A glutamine partway along one helix of the target lay at the center of this binding site, with a tryptophan, a serine and a leucine of the starting binder gathered around it. The target was a Transposase IS66 central domain-containing protein from Paenibacillus, and the binder was a nanobody (VHH) of 117 residues.

Target sequence: MPPSQDKTGTVAEQGLQFCNQLFAIERELKDESPKKRFTIREERSRPVLDAYLEWLRHQRSRTLPRSKLGKAITYSLNQ

Starting nanobody: QVQLAESGGGLVQPGGSLRLSCSASGGIFPIRAMGWYRQAPGKQRELVASIWDVSKPFTNYADSVKGRFTISRDNVEKRVYLEMNNLKPEDTAVYYCNAFDGTAFYWGQGTQVTVSS

Here is the predicted structure of the unmutated complex.
Amino acid sequence: MPPSQDKTGTVAEQGLQFCNQLFAIERELKDESPKKRFTIREERSRPVLDAYLEWLRHQRSRTLPRSKLGKAITYSLNQ
Amino acid sequence: QVQLAESGGGLVQPGGSLRLSCSASGGIFPIRAMGWYRQAPGKQRELVASIWDVSKPFTNYADSVKGRFTISRDNVEKRVYLEMNNLKPEDTAVYYCNAFDGTAFYWGQGTQVTVSS
């Protein structure tokens, strides 16, 4: 059984939290040099993105593949 | 499942300080990230600060709190702190602890912070 939605919210809200974290990192980079932006992305954004991809794989295994959500998950993983 | 408990909220005058605490329990996976969101009446919940326990650990802050707020984590006790200094009326909100255990983000119940003279 999935966890209570009161504790974690919906699947879409979970995906949004990964996006919020990635966006927060990008906002800190807007005035940085290209070299420093690359370094910070590898150190900070890459681990968050890896966690997001792992989470997406878990959602795909638990979501009907032909549903609208399942298609969105599959598209995200192919990128 | 992960359960989060916040404490440390309250009423403080402008310019004052508060320290929020949040503990995580009940999960079976290591907590990979913790953080704080806040929601003021009539506004969307916004990310305030986060701390990620990855190979090169890092923190993030909302622009509105940089230099005034500090997030830190007790690695032994699965606990996160938000030290809030030079508080302003616009910091008034319910503050929510947030944690990521590798499979999902979890929320606490929230603690009220009120900055008013």

Every structure and binding effect described here was computed, not measured. Each step applied one or more swaps to the working design, meaning the best design up to that point. Residues are numbered sequentially along each chain, without an antibody numbering scheme.

## Step 1: Phe105Val

Phe105, in the binder's CDR3, rested against target Gln17 and Phe18 and made a backbone hydrogen bond to Gln14. Carrying Phe105Val, the binder was predicted to bind less well than the starting design, which stayed in place.

The variant could not be placed reliably on the target, so its contacts were unknown. Valine is hydrophobic but short, and it probably could not cover the surface that the ring had reached.

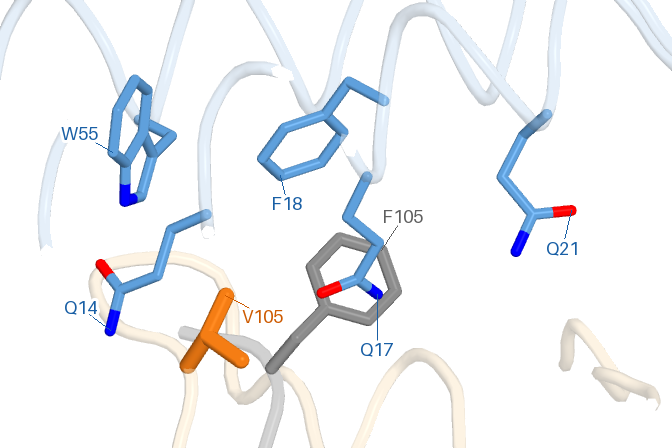
Phe105Val is shown with the old side chain in gray, the new one in orange, and target Gln14, Gln17, Phe18, Gln21 and Trp55 in blue. Each close-up shows one of several predicted models, with close polar atoms joined by dashes; the discussion ignores those that don't recur across predictions.

## Step 2: Trp52Tyr/Val54Ser

In CDR2, binder Trp52 hydrogen-bonded to the target's central glutamine, Gln21, and lay against both it and Val48. Binder Val54 touched target Pro47. The predicted effect of Trp52Tyr/Val54Ser on binding was strongly negative, and the pair was dropped.

No dependable bound structure emerged. Both swaps reduced the nonpolar surface facing the target's proline and valine, a plausible cost, although their shares could not be separated.

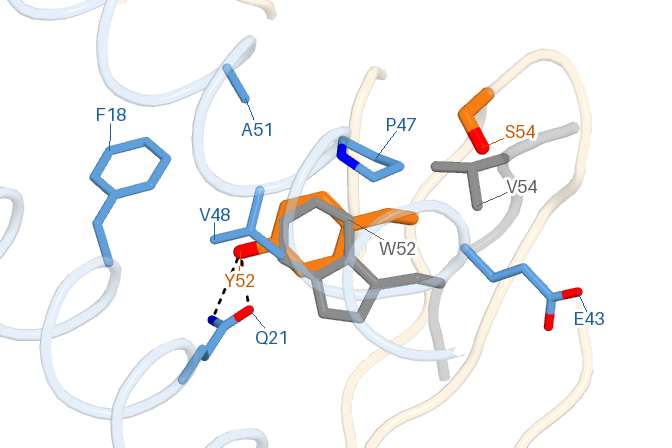
Trp52Tyr/Val54Ser is shown near target Gln21, Pro47, Val48 and Ala51.

## Step 3: Arg32Asn/Phe58Arg

Binder Arg32, in CDR1, only grazed target Ala51, while Phe58, in CDR2, leaned on target Ile25 and Arg44. The double swap Arg32Asn/Phe58Arg greatly weakened predicted binding and was set aside.

The variant's position on the target was uncertain. An arginine at 58 would have put a positive charge beside target Arg44 and the nonpolar Ile25, which seemed a poor match, but the loss of binder Arg32 may also have mattered.

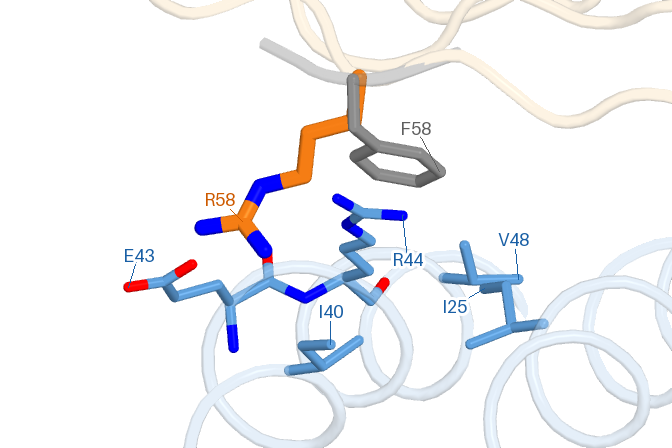
Phe58Arg is shown near target Ile25, Glu43 and Arg44, with the variant laid onto the earlier design's pose.

## Step 4: Thr103Ser

Binder Thr103, in CDR3, made a backbone hydrogen bond to target Trp55. Compared with the working design, Thr103Ser produced roughly equivalent predicted binding and was not adopted.

Serine kept only a faint contact with Trp55. It retains threonine's hydroxyl and lacks its methyl group, so the methyl apparently added little in this setting.

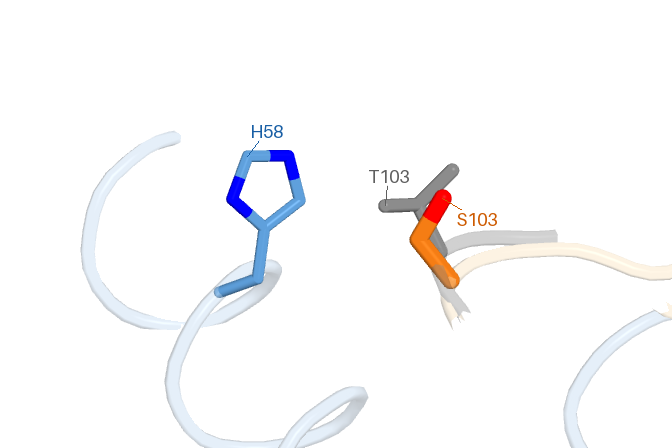
Thr103Ser is shown beside target His58.

## Step 5: Tyr106Met

Tyr106, at the end of the binder's CDR3, lay against Lys7 and Thr8 in a target loop. Carrying Tyr106Met, the binder was essentially unchanged in computed binding, so tyrosine stayed.

Methionine touched Lys7 alone. Elsewhere, binder Arg32 gained a salt bridge to target Glu54, and binder Tyr37 a hydrogen bond to target Gln17. These gains may have offset the lost Thr8 contact, or the position may simply have been tolerant.

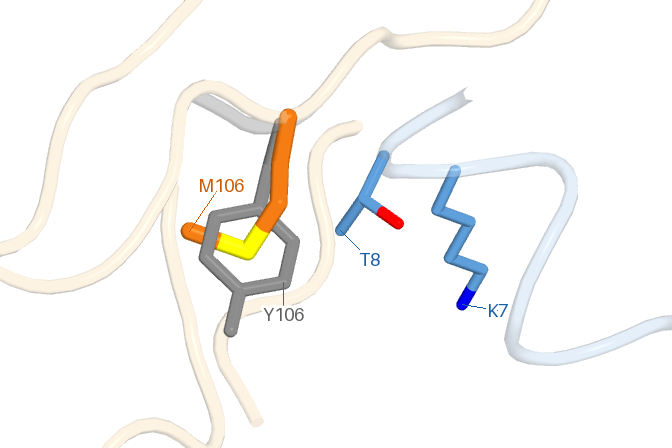
Tyr106Met is shown with target Lys7 and Thr8.

## Step 6: Trp52Val/Phe100Leu

Binder Trp52 spanned target Gln21 and Val48, and Phe100, in CDR3, sat against target Phe18 and Ala51. The modelled effect of Trp52Val/Phe100Leu on binding was severely negative, and the working design stood.

There was no trustworthy complex to inspect. Valine has neither the broad face of tryptophan nor its ring NH, which offered one explanation. With both aromatic residues replaced together, however, this step could not assign the loss to either.

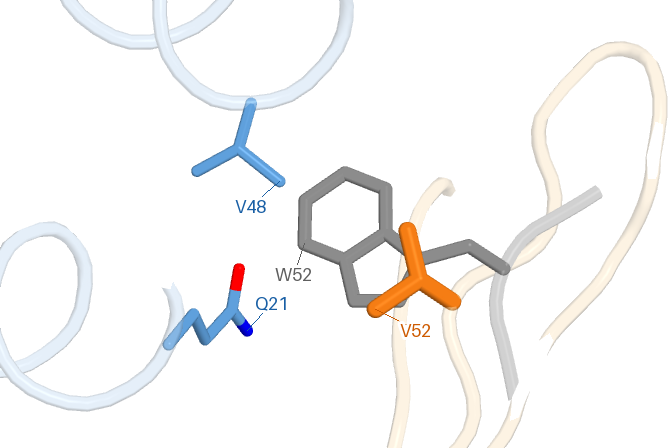
Trp52Val is shown with target Gln21 and Val48.

## Step 7: Val54Met

Binder Val54 met the ring of target Pro47. The lengthening swap Val54Met weakened predicted binding and was discarded.

Methionine still reached Pro47, but binder Phe58 lost its contact with target Ile25. The longer, more flexible side chain may have nudged CDR2 out of place. A swap can preserve its own contact while disturbing a neighbor's.

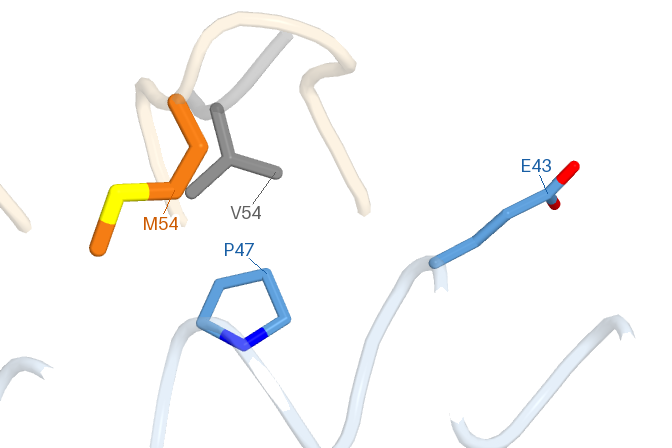
Val54Met is shown with target Glu43 and Pro47.

## Step 8: Trp52Phe/Val54Ser

Together, binder Trp52 and Val54 covered target Gln21, Pro47 and Val48. Compared with the working design, Trp52Phe/Val54Ser produced much looser predicted binding and was not kept.

The variant found no convincing placement. As in step 2, a smaller aromatic ring at 52 fared poorly alongside serine at 54. Because both variants contained that serine, the ring change could not be judged on its own.

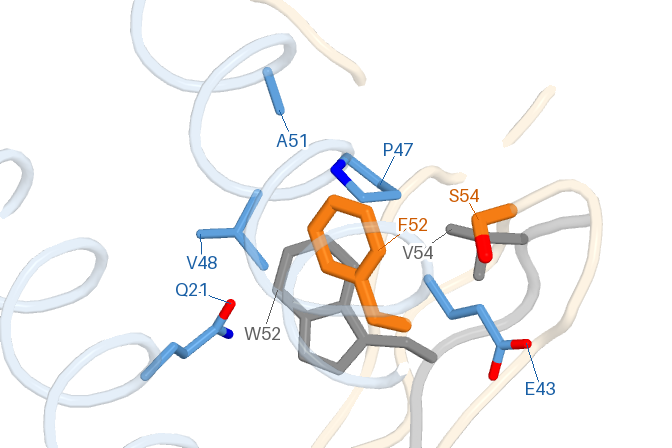
Trp52Phe/Val54Ser is shown near target Gln21, Pro47, Val48 and Ala51.

## Step 9: Ala33Leu/Thr103Ser

Binder Ala33, in CDR1, had no consistent contact with the target, and Thr103 had its backbone bond to target Trp55. Carrying Ala33Leu/Thr103Ser, the binder was improved in predicted binding and became the working design.

Leu33 reached target Gln21, while Ser103 lay against target His58 and made a backbone hydrogen bond to Gln59. Binder Trp52, Phe100 and Phe105 gained packing with target Ala51, Trp55 and Gln14, respectively, although binder Tyr61 lost its backbone bond to target Glu28. Since Thr103Ser alone had been neutral, the likelier source of the gain was leucine filling space beside Gln21, though the swaps may have cooperated.

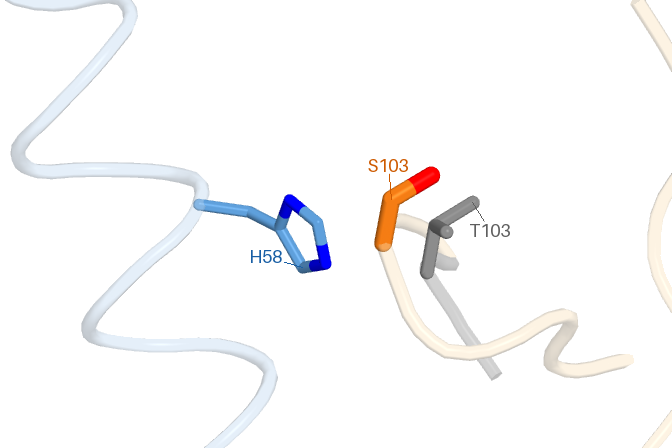
Thr103Ser is shown next to target His58.

## Step 10: Gly102Ser/Ser103Thr

Binder Gly102 brushed target Glu54, Trp55 and His58, and binder Ser103 engaged His58 and Gln59. The computed effect of Gly102Ser/Ser103Thr on binding was positive. Both swaps were carried forward, which returned position 103 to threonine.

Thr103 kept the same partners, and Ser102 only skimmed Glu54 and Trp55, so the contacts did not explain the gain. Replacing glycine and adding a branched side chain both restrict a backbone, and the pair may have steadied CDR3.

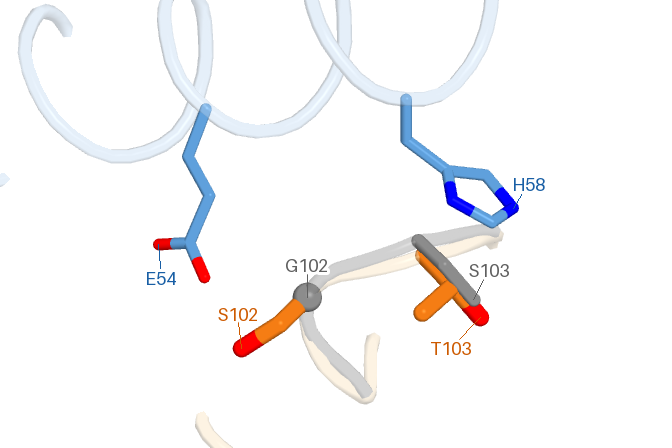
Gly102Ser/Ser103Thr is shown with target Glu54 and His58.

## Step 11: Phe58Val/Phe105Leu

Binder Phe58 covered target Ile25 and Arg44, and binder Phe105 now lay across target Gln14, Gln17 and Phe18. The aromatic-to-aliphatic pair Phe58Val/Phe105Leu sharply weakened modelled binding and was rejected.

No reliable binding geometry was found. Both positions stayed hydrophobic, which suggested that size or flat shape mattered at one or both.

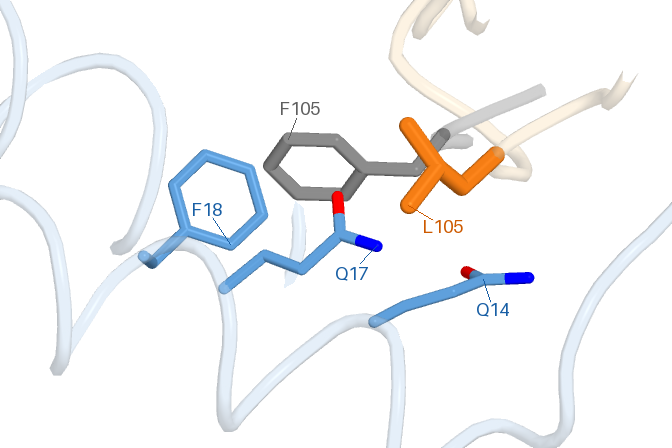
Phe105Leu is shown with target Gln14, Gln17 and Phe18.

## Step 12: Phe100Leu

In the working design, binder Phe100 touched target Phe18 and Trp55. Compared with that design, Phe100Leu produced tighter predicted binding and was kept.

Leucine held on to Phe18 and gave up Trp55. Further along CDR3, Ser102 settled against target Glu54, Thr103 gained a backbone hydrogen bond to target Arg62, and Ala104 met target Thr8. The smaller side chain probably let the loop sit closer. This also pointed to Trp52Val as the main problem in step 6, although the surrounding sequence had since changed.

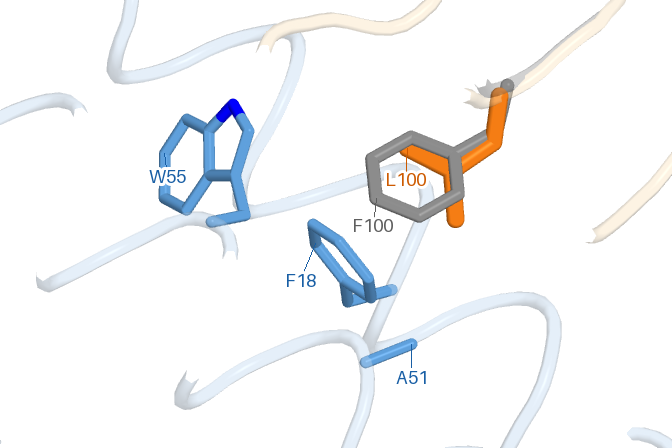
Phe100Leu is shown with target Phe18, Ala51 and Trp55.

## Step 13: Phe105Thr

Binder Phe105 still covered target Gln14, Gln17 and Phe18, with a backbone bond to Gln14. Carrying Phe105Thr, the binder was badly impaired in predicted binding, so phenylalanine stayed.

Threonine touched both glutamines and hydrogen-bonded to Gln17, but lost Phe18 and the backbone bond. Binder Tyr37, Trp52 and Thr103 also lost their links to target Asn20, Ala51 and Arg62, respectively. Together with the valine result, this suggested that a large ring reaching Phe18 helped seat the whole interface.

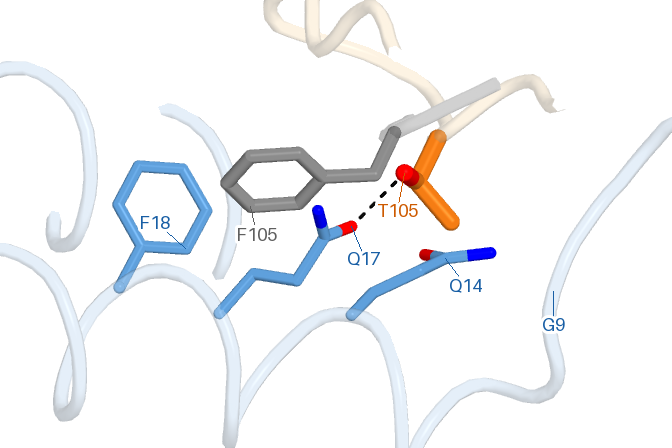
Phe105Thr is shown with target Gly9, Gln14, Gln17 and Phe18.

## Step 14: Leu33Gln/Asn98Leu

Binder Leu33 rested on target Gln21, and Asn98, in CDR3, hydrogen-bonded to target Gln17. The predicted effect of Leu33Gln/Asn98Leu on binding was strongly negative, and neither swap was retained.

Both new residues made only glancing contact. Binder Tyr37 gained a hydrogen bond to Gln17, but Trp52 parted from target Ala51 and Thr103 from target Arg62. A packing residue had become polar and a hydrogen-bonding residue nonpolar, and either mismatch could have contributed.

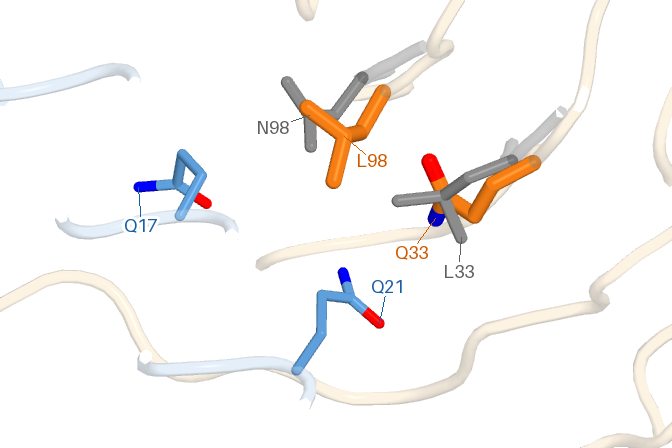
Leu33Gln/Asn98Leu is shown with target Gln17 and Gln21.

## Step 15: Trp52Phe

Binder Trp52 hydrogen-bonded to target Gln21 and pressed against Gln21, Val48 and Ala51. The single swap Trp52Phe greatly weakened computed binding, and tryptophan remained.

Phenylalanine kept Val48 and Ala51 but lost Gln21, as did binder Leu33. Other contacts rearranged, and even a new hydrogen bond from binder Asn60 to Gln21 did not compensate. Tryptophan's larger ring and well-placed NH apparently served the nonpolar patch and the glutamine at once, a reading consistent with the tyrosine and valine variants.

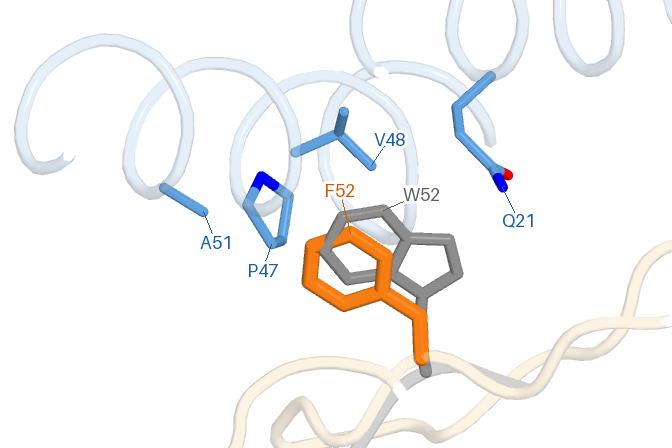
Trp52Phe is shown with target Gln21, Pro47, Val48 and Ala51.

## Step 16: Leu33Gln/Thr103Leu

Binder Leu33 touched target Gln21, while binder Thr103 lay against target His58 and made backbone hydrogen bonds to Trp55, Gln59 and Arg62. Compared with the working design, Leu33Gln/Thr103Leu produced looser predicted binding and was dropped.

Gln33 again scarcely reached Gln21. Leu103 kept His58 but lost the backbone bonds, and binder Phe105 lost its packing against target Gln14, hinting that CDR3 had shifted. Neither swap was tested alone, so the cause remained open.

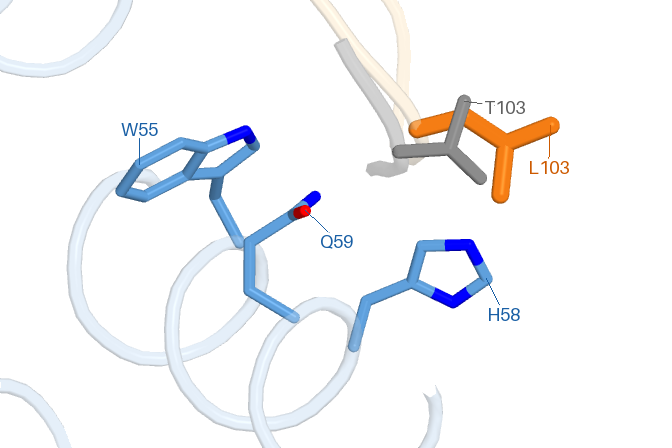
Thr103Leu is shown with target Trp55, His58 and Gln59.

## The resulting design and the target's preferences

The best design overall came from step 12. It differed from the start by Ala33Leu/Phe100Leu/Gly102Ser and was predicted to bind far better, with a confidently modelled interface.

Final nanobody: QVQLAESGGGLVQPGGSLRLSCSASGGIFPIRLMGWYRQAPGKQRELVASIWDVSKPFTNYADSVKGRFTISRDNVEKRVYLEMNNLKPEDTAVYYCNALDSTAFYWGQGTQVTVSS

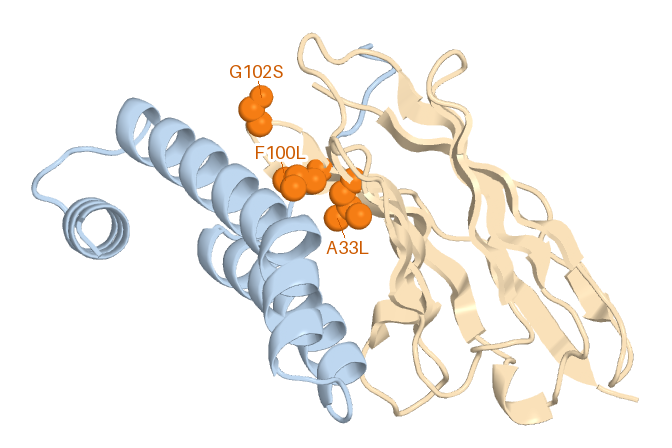
The final complex is shown with the target in pale blue, the binder in pale orange, and the side chains of Ala33Leu/Phe100Leu/Gly102Ser as orange spheres.

The predictions favored a binder that surrounded target Gln21, with tryptophan at 52, leucine at 33 and a hydrogen bond from Ser50. Against target Phe18, they favored phenylalanine at binder position 105 but the smaller leucine at 100. Serine at 102 and threonine at 103 suited the target helix from Glu54 to Arg62, and compact valine at 54 suited target Pro47 better than methionine did. Binder Phe58 and Asn98 also looked worth keeping, though that evidence came only from paired swaps, while position 106 tolerated methionine.

The predictions argued most clearly against shrinking the rings at binder positions 52 and 105, and also against lengthening the side chain at 54. More tentatively, they disfavored a polar residue at 33, a charged or small one at 58, and leucine at 98 or 103.